The starting design was a 90-residue helical minibinder against the Ltp-like HTH region domain-containing protein of Pseudomonadota, a putative host cell surface-exposed lipoprotein.

Target sequence: MKILKLVMMITLFAATPTWAESLTGPQNNAVRSANLYLSMQGFSRSGLIQQLSSDFGDGYEVADATVAVDSLDIDWNKQAAKSAQQYLNMMGFSCQGLIEQLSSSAGDWYTESQATYGARQAGAC

Starting design: MLNKKIVREIFKNIKKTLRERKETLEEVKRTRKGKLKKRAEELIEKVDEILELVKKAEDNDGADDLVFKVLRDFKIFELMYTAFIEKVNA

Predicted structure:
Amino acid sequence: MKILKLVMMITLFAATPTWAESLTGPQNNAVRSANLYLSMQGFSRSGLIQQLSSDFGDGYEVADATVAVDSLDIDWNKQAAKSAQQYLNMMGFSCQGLIEQLSSSAGDWYTESQATYGARQAGAC
Amino acid sequence: MLNKKIVREIFKNIKKTLRERKETLEEVKRTRKGKLKKRAEELIEKVDEILELVKKAEDNDGADDLVFKVLRDFKIFELMYTAFIEKVNA
């Protein structure tokens, strides 16, 4: 009983950084860049990967940006709500217009359910 | 989808804003050195890209995909510009 409790406590302490240890140097750099972008505005998964791999932005390889973004525990519904609010702060949108902006692959590239959630949270719907 | 009259008004305001931002960035480029100058140059290039994208969208009757891209790129630019100007003024 005492040995099992000690092993469980040691295992819990040792387990918390495991996924960070598997990232390459470029992937760790992409994580830092991703966190900076997320601190400033909402991004969808596809949009954040696109931003990180952009020639004008950070220029990460798409594969590295993908691994980096997927290593993070991001609430994409919350991101869609943040993006929706940012649009409404800058310009007017109807409910349907905002959902289309948020969900288009030419736009913000959220899923339709994420875009709908975000538009509702922001008060456009 | 936004109607074409509203899109034209949004584009008019975006172009005005981007031209004003470019004037400020040109001043930073002229008066600063090193990383600030280089970042100002990068943001000026982004302004020119978005202005060209607006023109492309206008020339294609505000095709939905071009409008979506303009609005997203403008949103991202404005947030990056604001963060940069705060750094310049710090």

The binder sat on the target mainly through helix 3. Its Phe68 lay against target Glu100, Gln101, Ser104 and Ala106, while its Leu71, Phe74 and Leu79 covered a largely nonpolar patch around target Met90, Met91 and Phe93. Binder Arg72 hydrogen-bonded to target Gln50, and binder Lys75 formed a salt bridge with target Asp108. All structures and effects on binding were computed, not measured.

## Design 1

D65V/F68Y/L71F/K75I gave a large loss in predicted affinity relative to the start. On helix 3, Tyr68 added a hydrogen bond to target Glu100 and Phe71 kept leucine's partners, but Val65 only grazed target Ala106 and Ile75 gave up the salt bridge. No single substitution could be blamed.

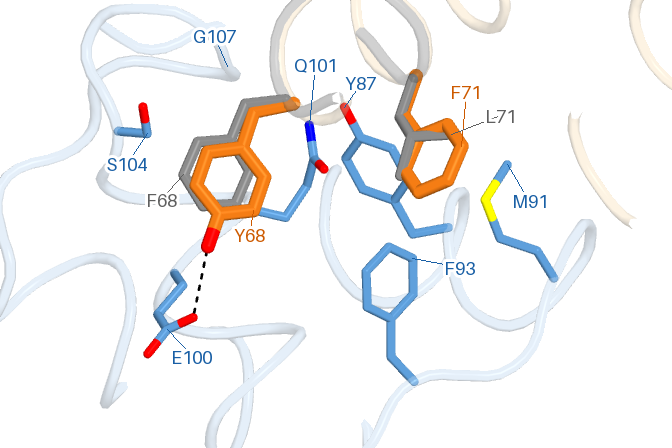
F68Y and L71F, with old side chains in gray, new ones in orange and target residues, including Met91, Phe93, Glu100 and Gln101, in blue. The close-ups each come from a single predicted structure, whose polar contacts are dashed; the discussion ignores those that don't recur across predictions.

## Design 2

With M80N, predicted binding held steady. Methionine at this helix 3 position had no lasting partner, whereas asparagine hydrogen-bonded to target Gln41. That bond may only have repaid the cost of displacing water, and the start remained the running best.

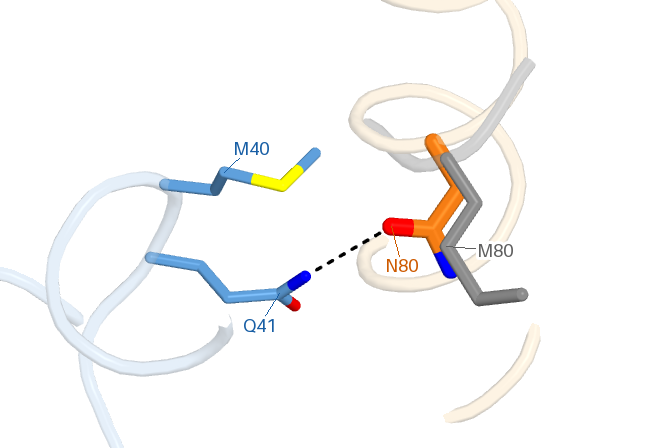
M80N beside target Met40 and Gln41.

## Design 3

The binder with L71R was predicted to underperform the running best. Arginine kept leucine's contacts with target Met91, Phe93 and Gln101 and hydrogen-bonded to the last, while binder Met1 lost its backbone bond to target Glu100. A charge was probably unwelcome in such nonpolar surroundings.

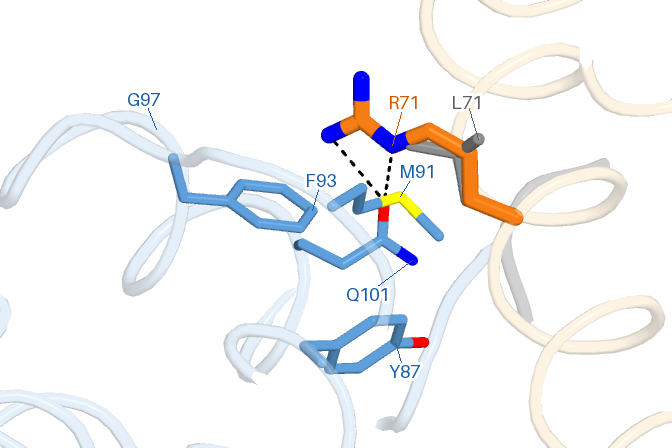
L71R among target Met91, Phe93 and Gln101.

## Design 4

F68N appeared to impair modelled binding. Asparagine hydrogen-bonded to target Ser104 but lost the ring's contact with target Glu100, suggesting that a polar bond was a poor exchange for nonpolar packing here.

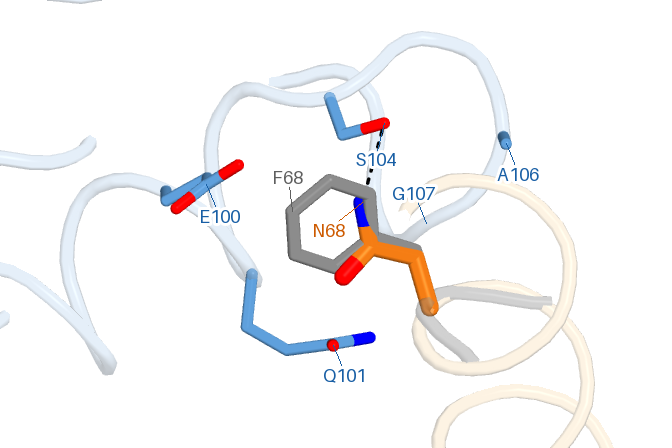
F68N with target Glu100, Gln101, Ser104 and Ala106.

## Design 5

M1Y/E49W/F68H/K69I brought a steep drop in predicted affinity. Binder Met1 and Lys69 had made backbone hydrogen bonds to the target, Phe68 had packed broadly, and Glu49 on helix 2 had brushed target Phe56. The design could not be placed reliably, so its contacts offered no explanation.

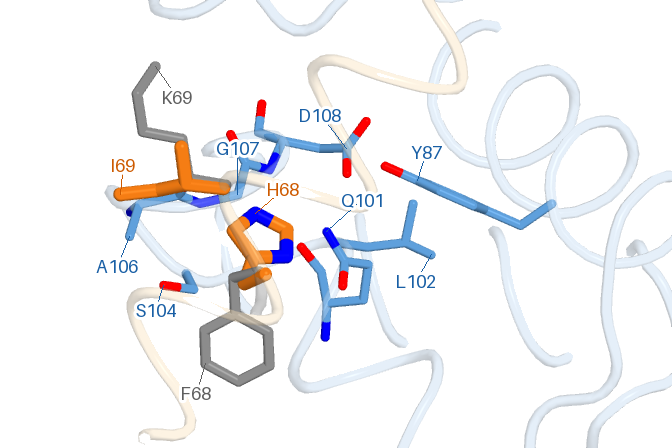
F68H and K69I, laid onto the earlier design's pose, near target Gln101, Ser104 and Ala106.

## Design 6

For E49V/D65L/F68A/F74V, computed binding deteriorated sharply. Again the binder's placement was uncertain. Removing the helix 3 rings that had rested on target Gln101 and Met91 was a plausible cause, though it could not be separated from the loss of the acidic side chains.

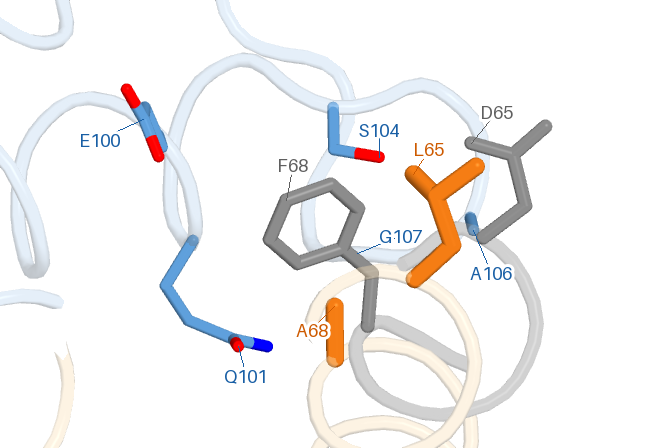
F68A and D65L near target Gln101, Ser104 and Ala106.

## Design 7

The binder with L71Y fell short of the running best in predicted binding. Tyrosine met the same target residues as leucine, but binder Met1, Arg72 and Leu79 lost contacts with target Glu100, Asp108 and Met90, respectively. Despite some gains elsewhere, the larger ring may have disturbed how the helix sat.

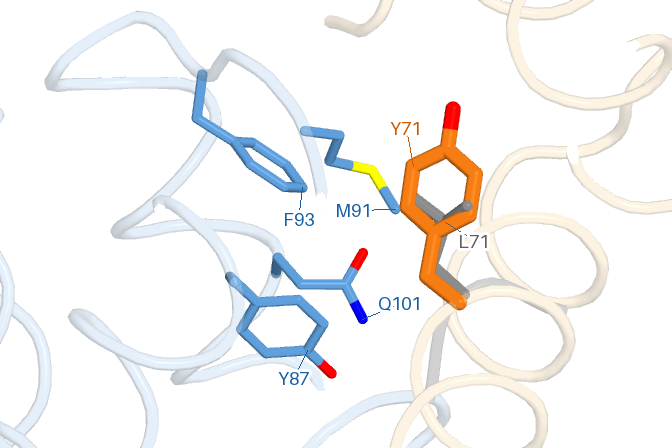
L71Y among target Tyr87, Met91, Phe93 and Gln101.

## Design 8

I76T appeared to improve modelled binding. Isoleucine on helix 3 had only skimmed target Gln41, Phe43 and Gln51, whereas threonine settled against Gln41 and hydrogen-bonded to it. Its small hydroxyl-bearing side chain probably suited that amide, and this design became the running best.

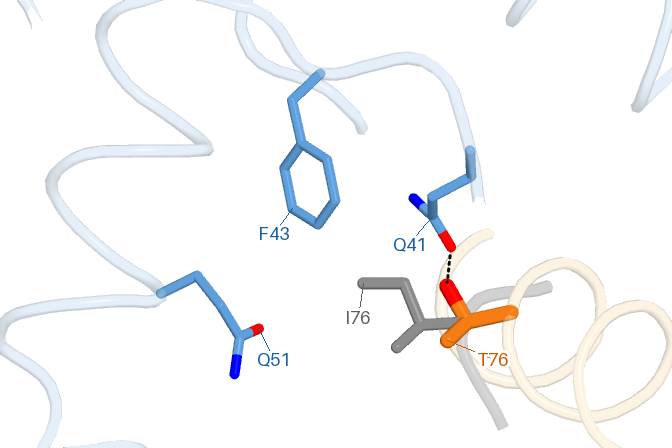
I76T beside target Gln41, Phe43 and Gln51.

## Design 9

I6D/K75L/T76I/M80N produced a further gain in predicted affinity, and the binder shifted on the target. Leu75 gave up the salt bridge but stayed against target Tyr87 and Met90 and made a backbone hydrogen bond to target Gln41. The restored Ile76 traded Gln41 for target Phe43, and Asn80 bonded to target Gln51 while resting on target Phe56.

On helix 1, Asp6 came just within reach of target Met91 and Gly92, and binder Ile10 met both target methionines. Binder Arg39 also bonded to the backbone of Phe56. M80N alone had been neutral earlier, so the gain could be credited only to the set, which was carried forward.

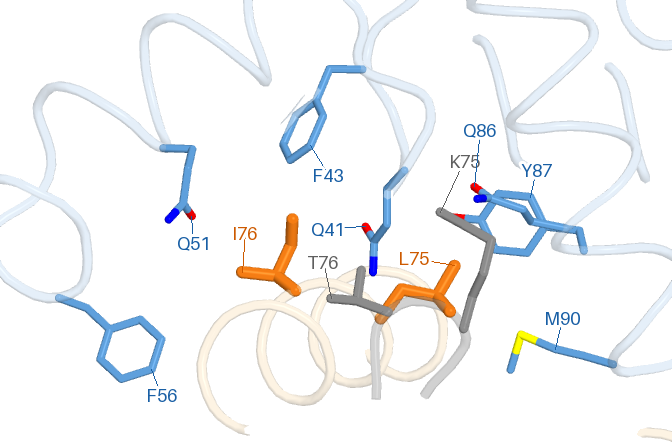
K75L and T76I with target Gln41, Phe43, Tyr87 and Met90.

## Design 10

With F68V, predicted binding stayed about level, and the substitution was not kept. Valine lost the ring's contacts with target Glu100 and Ser104 but still lay against target Gln101 and Ala106, which was apparently enough.

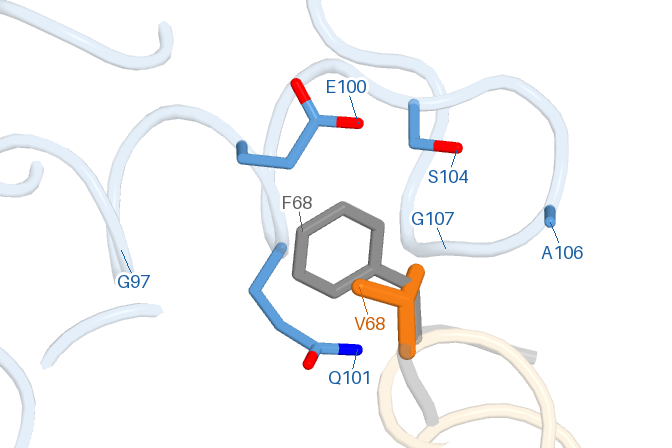
F68V facing target Glu100, Gln101, Ser104 and Ala106.

## Design 11

The binder with F68A was expected to bind less well than the running best. Of phenylalanine's contacts, only the backbone hydrogen bond to target Gln101 survived. Taken with valine and asparagine, this suggested a need for nonpolar bulk beyond a methyl group.

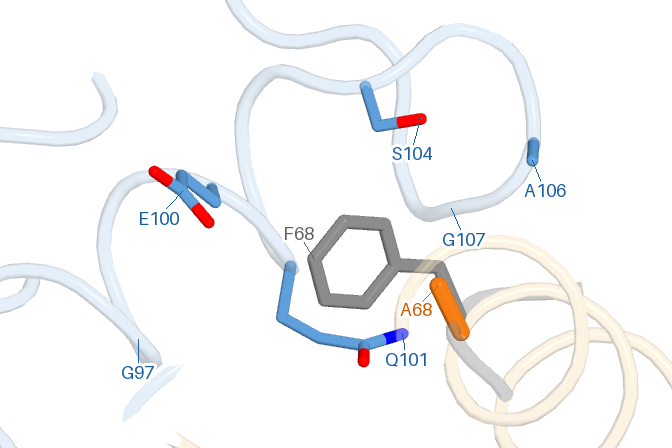
F68A facing target Glu100, Gln101, Ser104 and Ala106.

## Design 12

I10A was predicted to improve binding. On helix 1, isoleucine had touched target Met90 and Met91, while alanine kept only Met91. However, binder Val7 now reached Met91, and binder Ile14 and Leu71 reached Met90. The smaller side chain may have let its neighbours close in, and this design became the running best.

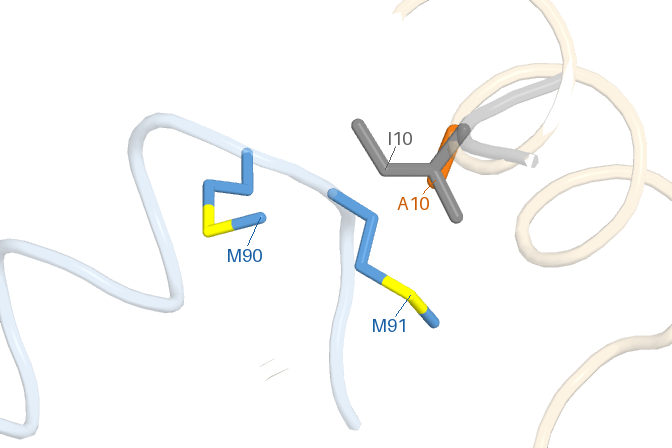
I10A next to target Met90 and Met91.

## Design 13

I76H left predicted affinity near parity and was not carried forward. Histidine rested on target Phe43 as isoleucine had, so either shape seemed able to supply that contact.

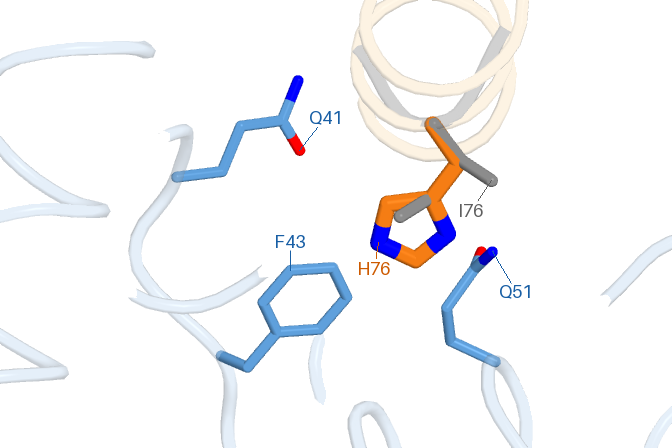
I76H beside target Gln41, Phe43 and Gln51.

## Design 14

For K69E, computed binding held steady, and the running best stood. Lysine on helix 3 had hardly reached target Ala106, whereas glutamate made a backbone-to-backbone hydrogen bond with it. Such a bond needs no particular side chain, which may explain why reversing the charge mattered little.

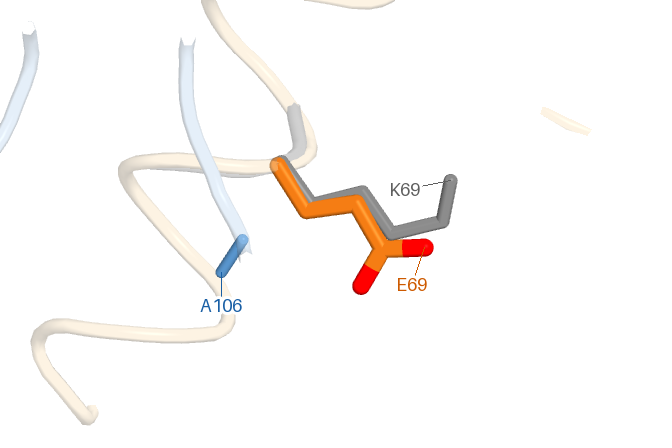
K69E next to target Ala106.

## Design 15

The binder with M1G/D6A/E41K/G62L roughly matched the running best in predicted binding and did not replace it. Binder positions 1 and 6 still only brushed the target, while 41 on helix 2 and 62 in a loop had no stable contact before or after. All were probably too peripheral to matter much.

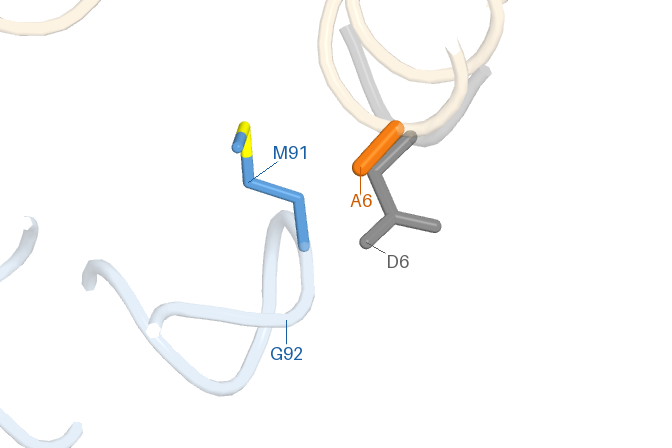
D6A near target Met91 and Gly92.

## Design 16

L71Y, now in the shifted interface, appeared to weaken modelled binding. Tyrosine gained target Phe93 but lost target Met90, and binder Val7 and Ile14 came away from the target methionines. Binder Asn80 also lost its bond to target Gln51. Although other contacts formed, the ring again seemed too bulky.

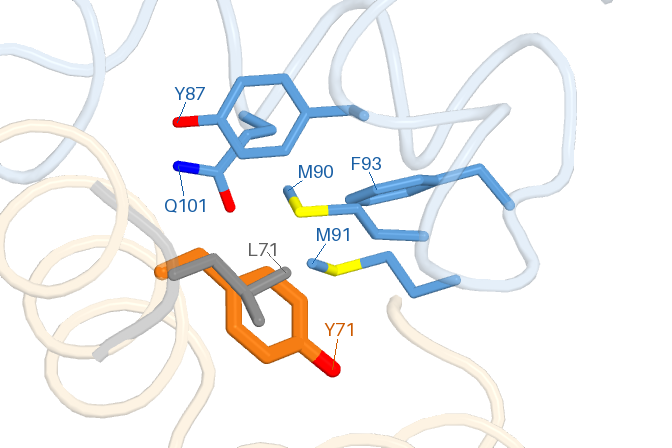
L71Y among target Tyr87, Met90, Met91 and Phe93.

## The best design

Design 12 was the best overall. It differed from the start by I6D/I10A/K75L/M80N and was predicted to bind far better, with a confidently modelled interface.

Final sequence: MLNKKDVREAFKNIKKTLRERKETLEEVKRTRKGKLKKRAEELIEKVDEILELVKKAEDNDGADDLVFKVLRDFLIFELNYTAFIEKVNA

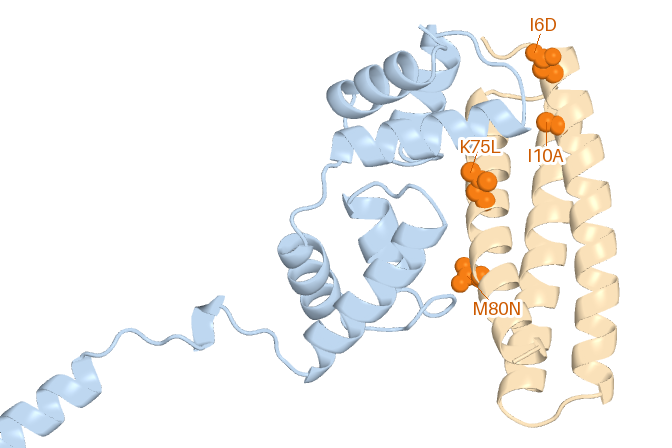
The whole final complex, with the target in pale blue, the binder in pale orange and side chains that differ from the start as orange spheres.

## What the target wanted

The predictions favored nonpolar cover for target Tyr87, Met90 and Met91, supplied by binder Leu71, Phe74 and Leu75, with a small residue at position 10 between Val7 and Ile14. Binder position 68 did best with phenylalanine or valine against target Gln101 and Ala106. Further along helix 3, isoleucine or histidine at 76 suited target Phe43 in the final pose, and Leu79 packed around target Met40. Binder Arg39, Arg72 and Asn80 supplied hydrogen bonds, although the arginines were never varied.

The predictions disfavored arginine or tyrosine at binder position 71 and alanine or asparagine at 68. At both positions, well-fitting nonpolar side chains fared better than ones that added a hydrogen bond.